# Nanobody side chains against tRNA(Phe) 7-((3-amino-3-carboxypropyl)-4-demethylwyosine(37)-N(4))-methyltransferase

Target sequence: MEFSQYKANAMGKLEAAKSKGLVDEGVIEVLNAFNSHPDIFTTSSCAGRLQLIVLPDIGRKDSVELRKTWHRPVEFEEVKDALDNLDIPSNSIVILQGQSPIFHIACRTMELAQKFRGIVHSQGWKYSSLLTGNEDKWVVEILSANRIDNLLYREGVIDSPDDERLKFIIEESNKILVKAQARLEALEYIPSGL

Starting nanobody, numbered sequentially like the target: QVQLQESGGGLVQAGGSLRLSCAASERPYGSDFMGWFRQGPGKEREFAAAINLDDGGTYYADSVKGRFTISRDNDKNTVYLQMNSLKPDDTAVYYCAASSLLSYGGELDEDTVQYWGQGTQVTVSS

A model of the two together, with the target as the first chain:
């Protein structure tokens, strides 16, 4: 399949996803800018997330990792409610993780993909990489190194942080997403310099 | 290291049913979605079904919609594919996959899959 056909298919899927509210609104302008370049198209994106992660004790074979995920900054009460409603096994480690946006971009050529990756890397998206490629298209992942992992407590062993401390942790974790939002505008100008 | 292991493949008559399982050694780090691809003889690998591990939302390729049902058991890090009304065209190696995102079409994108299983053969006789 030729690149132009891959792009046409992807744009149809993107428009359908937008009409269903399945695209994070905070990234739409970046997607429009990327897709304006004839030799580039986007296939997926996420505006970032906060995640509660419950890691079970190593010795419990039938226990599984539990997660609660938000694709936006969160309020203290939301995190508190999630903690109260999770059935957290004894001795589990509870983590609050903040993670920056992700984009997946297809480029027509390896040279373009490498140039694109180099530019986004220089603008602070340090974990961006070339994922795969063939003669039809080359896929770049845009990802920053900005991540925060907060070990909150160990269930039944070490108490959870008090409300003041938890509010602080949530506020600092939310800043990962807010800081990433401030960086999104710069991405919009990358296609014009390719 | 996350490892995905498929089981439940085999030989079945057209019109029959099979249930595939994919056991993950642990919930895949950074993955919100698990699902299935399939590769028929002489064909490219194609998306079949996916499930969101957090909210249980399900996604299907048009070719299997209504016949296949994906489900999960988070207590065992296991995803299931119930395949009903099987056709000879469903003959393929079925691969379990895990990914952080869906493509905008609501499918897993082969190019961004983080973890793959080794595959299990399903053969549908006419």
């Amino acid at each position: 399949m030729e690149f132009s056909q891959y792009k046409a298919n992807a744009m149809g899927k993107l428009e359908a996803a937008k009409s269903k509210g399945l695209v994070d609104e905070g990234v739409i302008e970046v997607l429009n800018a990327f897709n304006s370049h004839p030799d580039i198209f986007t296939t997926s994106s996420c505006a970032g997330r906060l995640q509660l992660i419950v890691l079970p004790d190593i010795g419990r074979k039938d226990s599984v990792e539990l997660r609660k995920t938000w694709h936006r900054p969160v309020e203290f009460e939301e995190v508190k409610d999630a903690l109260d409603n999770l059935d957290i096994p004894s001795n589990s480690i509870v983590i609050l993780q903040g993670q920056s946006p992700i984009f997946h971009i297809a480029c027509r050529t390896m040279e373009l993909a490498q140039k694109f990756r180099g530019i986004v890397h220089s603008q602070g998206w340090k974990y961006s990489s070339l994922l795969t490629g063939n003669e039809d298209k080359w896929v770049v992942e845009i990802l920053s190194a900005n991540r925060i992992d907060n070990l909150l407590y160990r269930e039944g062993v070490i108490d959870s942080p008090d409300d003041e401390r938890l509010k602080f942790i949530i506020e600092e974790s939310n800043k990962i997403l807010v800081k990433a939002q401030a960086r999104l505008e710069a991405l919009e100008y990358i296609p014009s310099g390719l | 290291q996350v490892q995905l292991q498929e089981s439940g493949g085999g030989l079945v008559q057209a019109g029959g049913s099979l249930r595939l399982s994919c056991a993950a050694s642990e919930r895949p780090y950074g993955s919100d979605f698990m699902g299935w691809f399939r590769q028929g003889p002489g064909k490219e690998r194609e998306f079949a079904a996916a499930i969101n591990l957090d909210d249980g939302g399900t996604y299907y390729a048009d070719s299997v919609k209504g016949r296949f049902t994906i489900s999960r058991d988070n207590d065992k890090n296991t995803v299931y594919l119930q395949m009903n009304s099987l056709k000879p065209d469903d003959t393929a190696v079925y691969y379990c996959a895990a990914s952080s995102l869906l493509s905008y079409g609501g499918e897993l994108d082969e190019d961004t899959v983080q973890y793959w299983g080794q595959g299990t053969q399903v053969t549908v006789s006419s």

All structures and outcomes here are computed predictions, and none comes from a laboratory measurement.

## CDR2 and CDR3

Trial 1. In the binder, D54 of CDR2 hydrogen-bonds to target T69, while D111 of CDR3 forms a salt bridge with target K137 and rests against V139. What do D54Y and D111N do together?

Result: The pair is expected to reduce affinity sharply, and no reliable complex emerges. Added bulk or lost charge could be responsible.

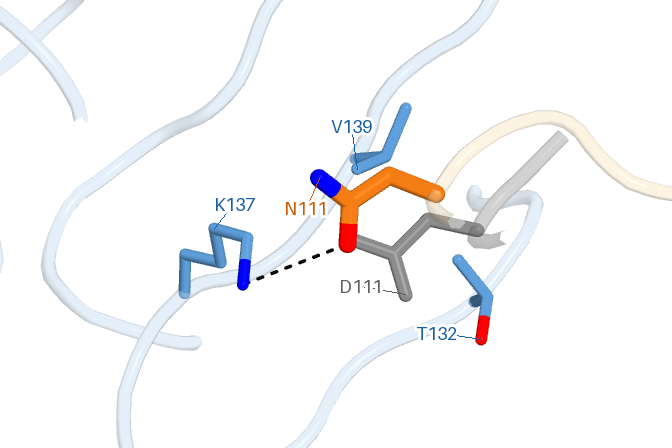
D111N beside target T132, K137 and V139, with the old side chain gray, the new one orange and target residues blue, as in all close-ups. Dashes in these pictures mark polar contacts in a single prediction; the discussion ignores those that don't recur across predictions.

Trial 2. Binder L101 in CDR3 lies against target S44, S45, C46 and I102. How does L101I fare?

Result: It is expected to reduce affinity greatly, leaving the binder's placement uncertain. Both residues are equally large and hydrophobic, so shape probably matters here.

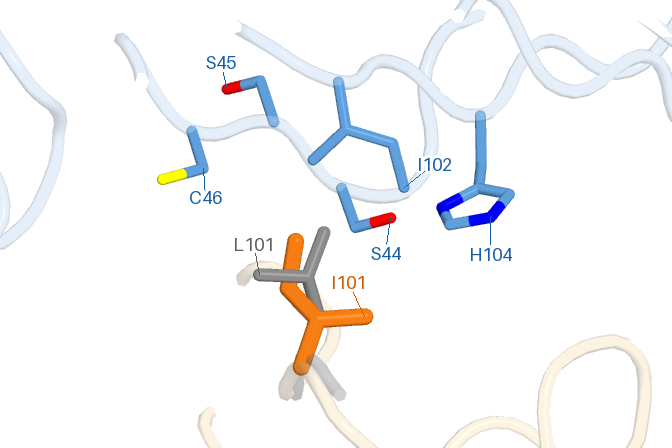
L101I with target S44, S45, C46, I102 and H104.

Trial 3. Binder Y104 in CDR3 nestles against target K13, L14, V23 and T42 to S44, hydrogen-bonds to S44 and S45, and pairs backbones with T43. What follows from Y104N?

Result: A large reduction in affinity is expected, with no dependable pose. A small amide likely cannot replace the ring's broad packing.

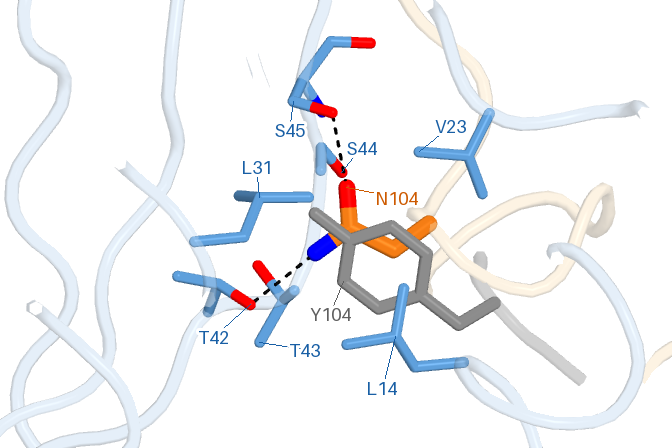
Y104N among target L14, V23, L31 and T42 to S45.

Trial 4. Next along CDR3, G105 just grazes target K13. What is the effect of G105E?

Result: The replacement is expected to reduce affinity steeply, and the model finds no convincing arrangement. Glutamate could complement lysine's charge, but the loop may need glycine's small size or backbone freedom.

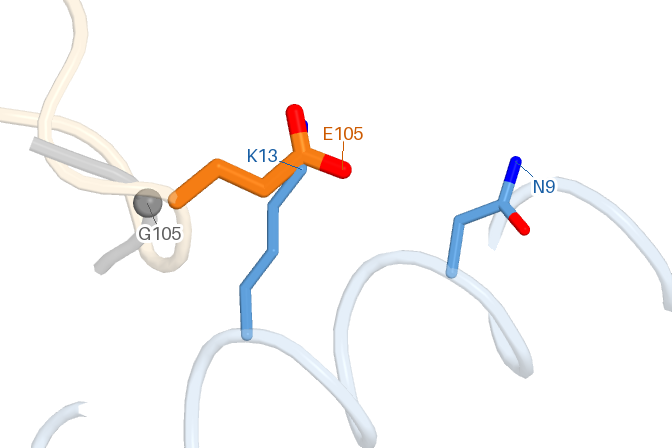
G105E laid onto the earlier pose, near target N9 and K13.

Trial 5. Binder D54 hydrogen-bonds to T69 on a target strand. What does D54S do?

Result: Serine is expected to enhance affinity, and this design becomes the running best. S54 keeps the bond to target T69, adds one to its backbone and packs against R67. Elsewhere, binder L101 gains target H104, while binder R27 loses target R67 and binder Y104 loses its bond to the target S45 backbone. A compact hydroxyl may fit the strand more closely than a carboxylate.

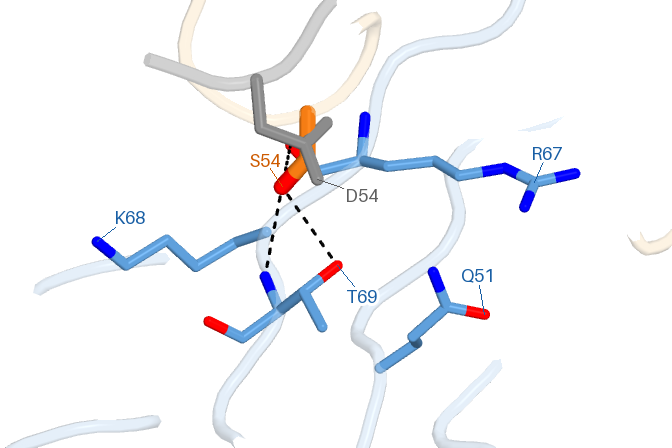
D54S beside target Q51, R67, K68 and T69.

## CDR1 and the charged contacts

Trial 6. In the running best, Y29 of CDR1 brushes target L55 and R67, and D109 of CDR3 scarcely meets target T43. How do Y29T and D109I fare together?

Result: They are expected to reduce affinity heavily, with no trustworthy pose. Such faint contacts do not explain the loss, and neither replacement can be singled out.

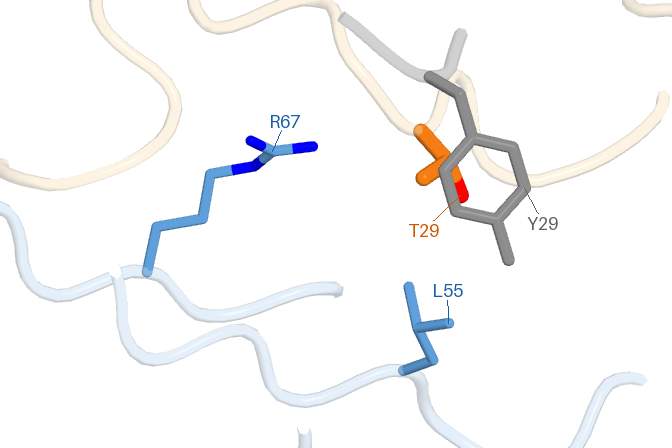
Y29T near target L55 and R67.

Trial 7. Binder D32 in CDR1 forms salt bridges with target R49 and R67 and a hydrogen bond with Q51. What happens with D32W?

Result: Affinity is expected to fall greatly, and the complex becomes uncertain. The large indole probably crowds this polar site.

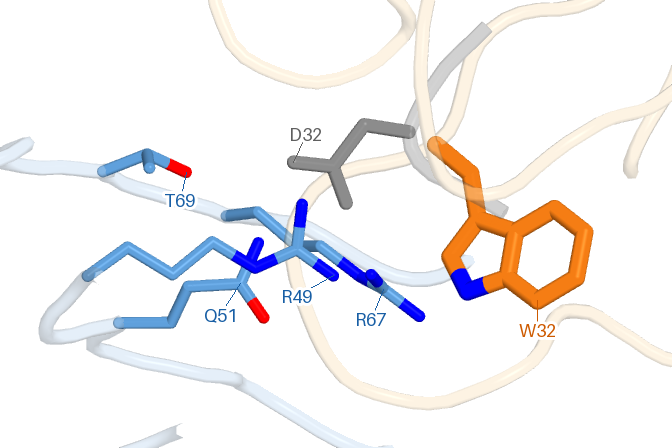
D32W laid onto the earlier pose, with target R49, Q51, R67 and T69.

Trial 8. Binder D111 pairs its charge with target K137 and touches T132 and V139. What does D111H do?

Result: Histidine is expected to reduce affinity. It still touches target V139 but loses T132, and the salt bridge to K137 becomes a hydrogen bond, likely a weaker substitute.

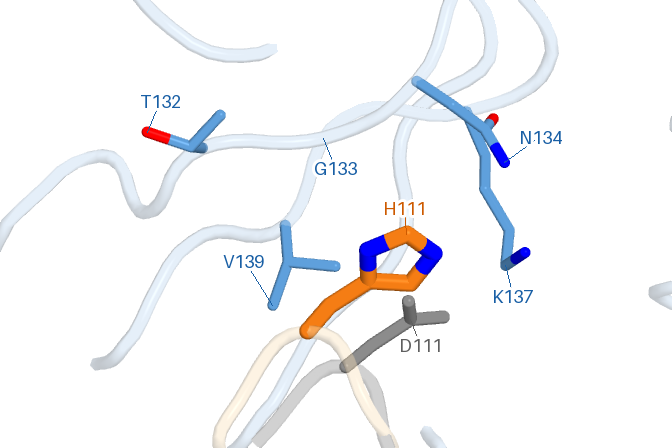
D111H with target T132, G133, N134, K137 and V139.

Trial 9. Binder D32 engages target R49, Q51 and R67. How does D32S compare?

Result: Affinity is expected to stay about level, so the running best keeps D32. S32 makes only a hydrogen bond to target R49. The salt bridges thus seem dispensable, suggesting that tryptophan's difficulty is mainly bulk.

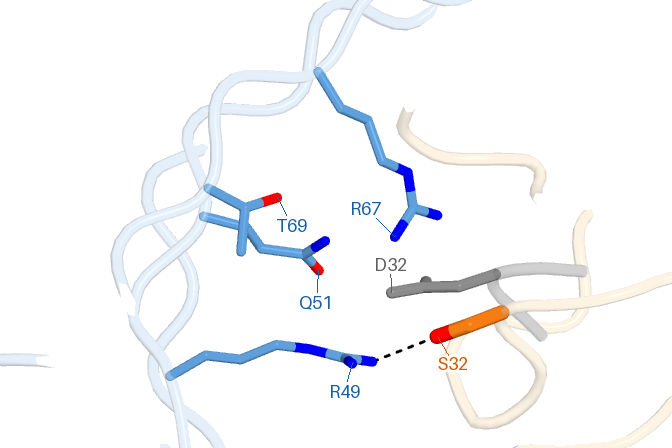
D32S beside target R49, Q51, R67 and T69.

Trial 10. Binder G105 lightly meets K13 on a target helix. What comes of G105Q?

Result: Glutamine is expected to reduce affinity sharply, leaving no credible pose. Charged and neutral side chains of similar length fare alike, pointing to limited room or a backbone shape that needs glycine.

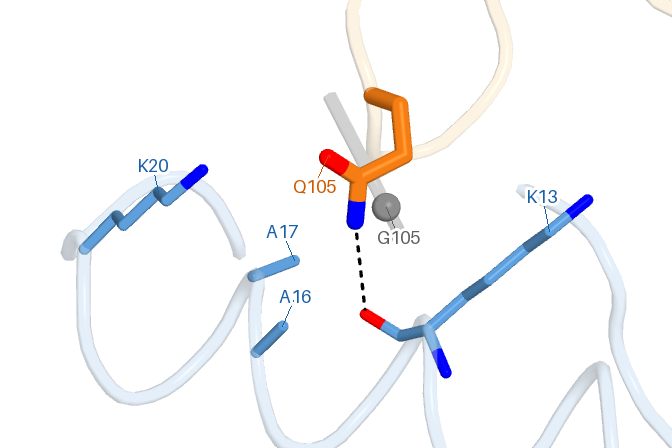
G105Q near target K13, A16, A17 and K20.

Trial 11. Binder D111 sits against target T132 and V139, salt-bridged to K137. What does D111N do alone?

Result: A severe reduction in affinity is expected, without a reliable complex. Asparagine nearly preserves aspartate's shape, implicating the charge, and this replacement could account for trial 1 by itself. The contacts do not explain why histidine is better tolerated.

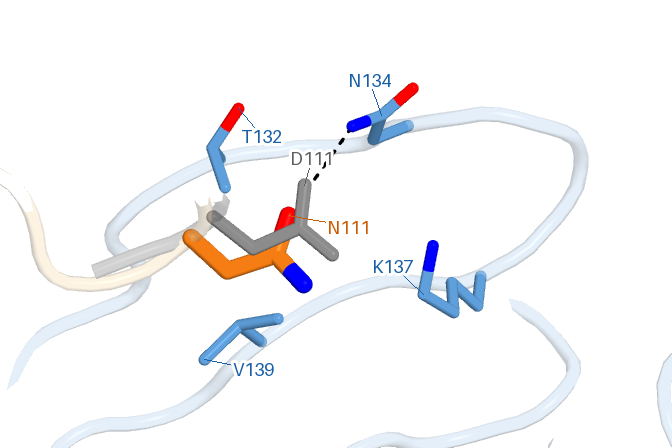
D111N with target T132, N134, K137 and V139.

## CDR3 packing and the neighbouring loops

Trial 12. Binder L101 now touches target S44, S45, C46, I102 and H104. What is the effect of L101Y?

Result: This replacement is expected to reduce affinity. Y101 retains target I102 and H104 but loses S44 to C46. Binder S54 and T112 lose packing on target R67 and L131, respectively, and new polar contacts, including binder E107 with target K13, do not compensate. The ring probably fits leucine's space poorly.

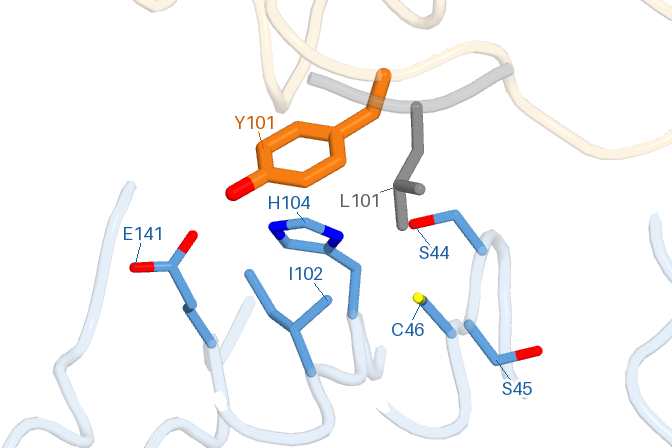
L101Y with target S44, S45, C46, I102, H104 and E141.

Trial 13. Binder D111 contacts target T132, K137 and V139. What about D111P?

Result: Proline is expected to reduce affinity drastically, and no pose is well supported. It removes the charge, like the other replacements here, and may also distort the loop.

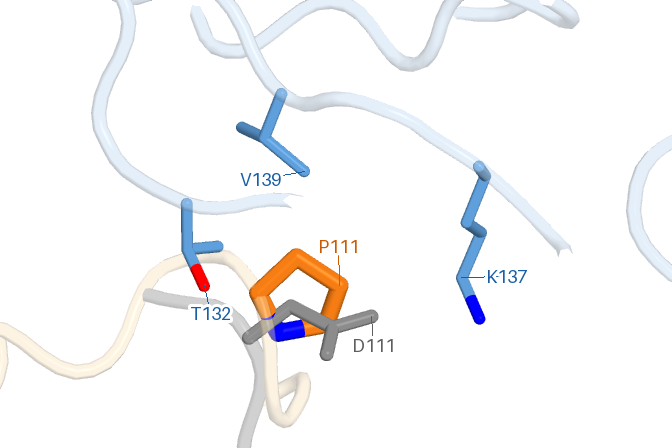
D111P near target T132, K137 and V139.

Trial 14. Binder S54 contacts target R67 and T69, while binder Y104 touches target K13, L14, V23 and T42 to S45. What do S54R and Y104D do together?

Result: Expected affinity drops steeply, and the binding arrangement is unresolved. Arginine may be repelled by target R67, and aspartate would put charge in a partly hydrophobic pocket. Either could be the cause.

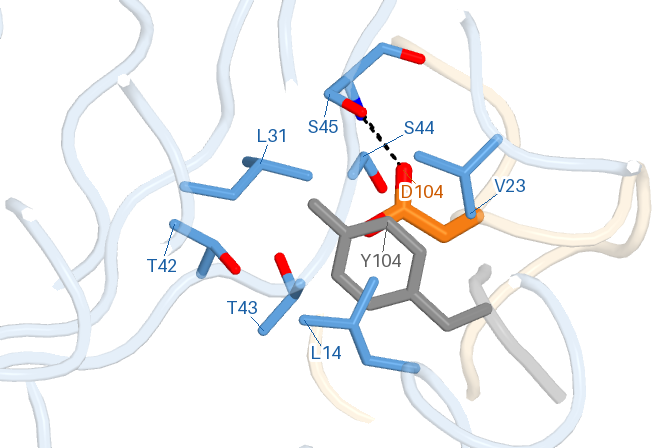
Y104D among target L14, V23, L31 and T42 to S45.

Trial 15. Binder S103 in CDR3 only skims target T43 and S44. How does S103D fare?

Result: Aspartate is expected to enhance affinity and joins D54S in the running best. D103 forms a salt bridge with target K13, the likely source of the gain. Position 103 apparently offers the access to this lysine that 105 does not.

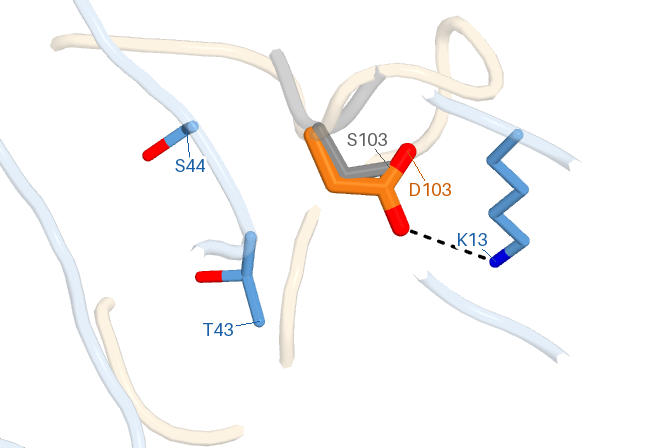
S103D beside target K13, T43 and S44.

Trial 16. Binder P28 in CDR1 has no lasting target contact. Binder Y104 occupies the pocket by target L14 and V23, hydrogen-bonding to S45 and the T43 backbone. What follows from P28H with Y104F?

Result: Together they are expected to enhance affinity, and both enter the running best. F104 loses the bond to target S45 but keeps the packing and backbone pairing, and also reaches L31. H28 grazes target E65, and binder R27 gains target L55. The pocket may prefer a nonpolar ring, though neither replacement is tested alone.

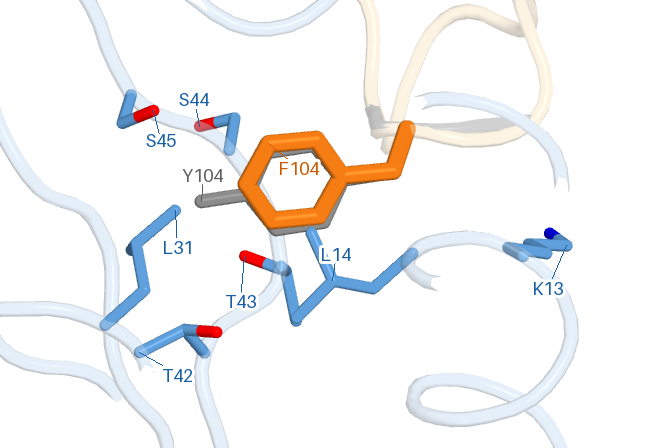
Y104F among target K13, L14, L31 and T42 to S45.

Trial 17. Binder Y29 now packs against target I53 and L55, and binder L101 against target S44 to C46 and I102. What do Y29V and L101V do?

Result: The combination is expected to reduce affinity. V29 merely brushes target E65, and V101 packs only against target H104. Binder R27 and T112 lose target L55 and L131, respectively, although binder S54 regains its bond to the target T69 backbone. Both valines may be too short, but their effects cannot be separated.

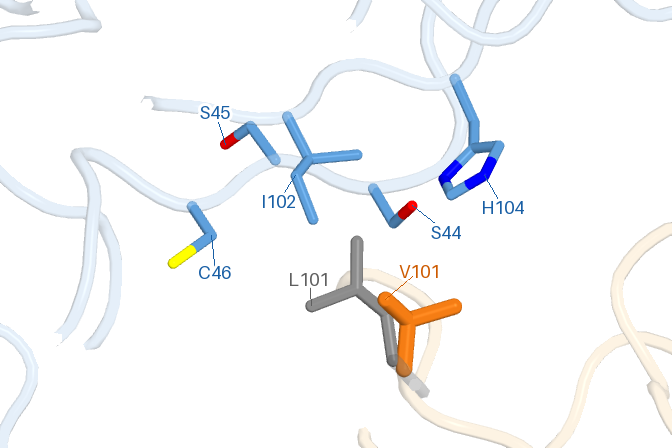
L101V with target S44, S45, C46, I102 and H104.

## The whole interface

The best design overall comes from trial 16 and carries P28H, D54S, S103D and Y104F. Its interface is confidently modelled, and it is expected to enhance affinity greatly over the start.

Final sequence: QVQLQESGGGLVQAGGSLRLSCAASERHYGSDFMGWFRQGPGKEREFAAAINLSDGGTYYADSVKGRFTISRDNDKNTVYLQMNSLKPDDTAVYYCAASSLLDFGGELDEDTVQYWGQGTQVTVSS

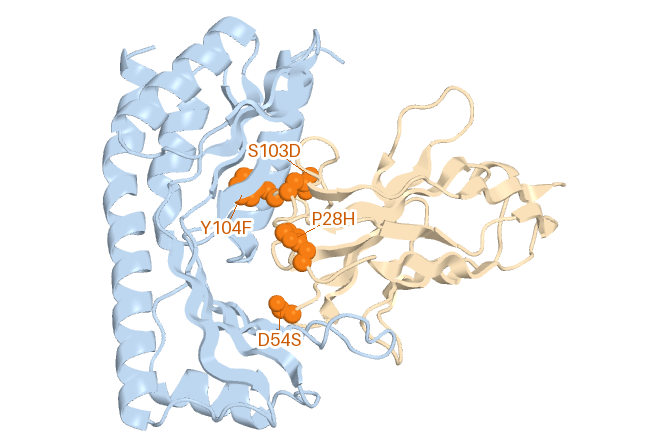
The final complex, with the target pale blue, the binder pale orange and side chains that differ from the start as orange spheres.

The predictions favor an interface carried mainly by CDR3. They support leucine at 101 against target S44 to C46 and I102, and an aromatic ring at 104 in the pocket by target L14, V23 and L31, where phenylalanine does well alongside binder H28. They also favor aspartates at 103 and 111, facing target K13 and K137, and glycine at 105.

In the other loops, the predictions favor serine at 54 beside target T69 and a small polar residue, aspartate or serine, at 32 near target R49. Tyrosine at 29, against target I53 and L55, seems worth keeping, though it is never replaced alone.

The changes predicted to be best avoided are reshaping the side chain at 101, removing the ring at 104, adding long side chains at 105, neutralizing 111 and putting bulk at 32.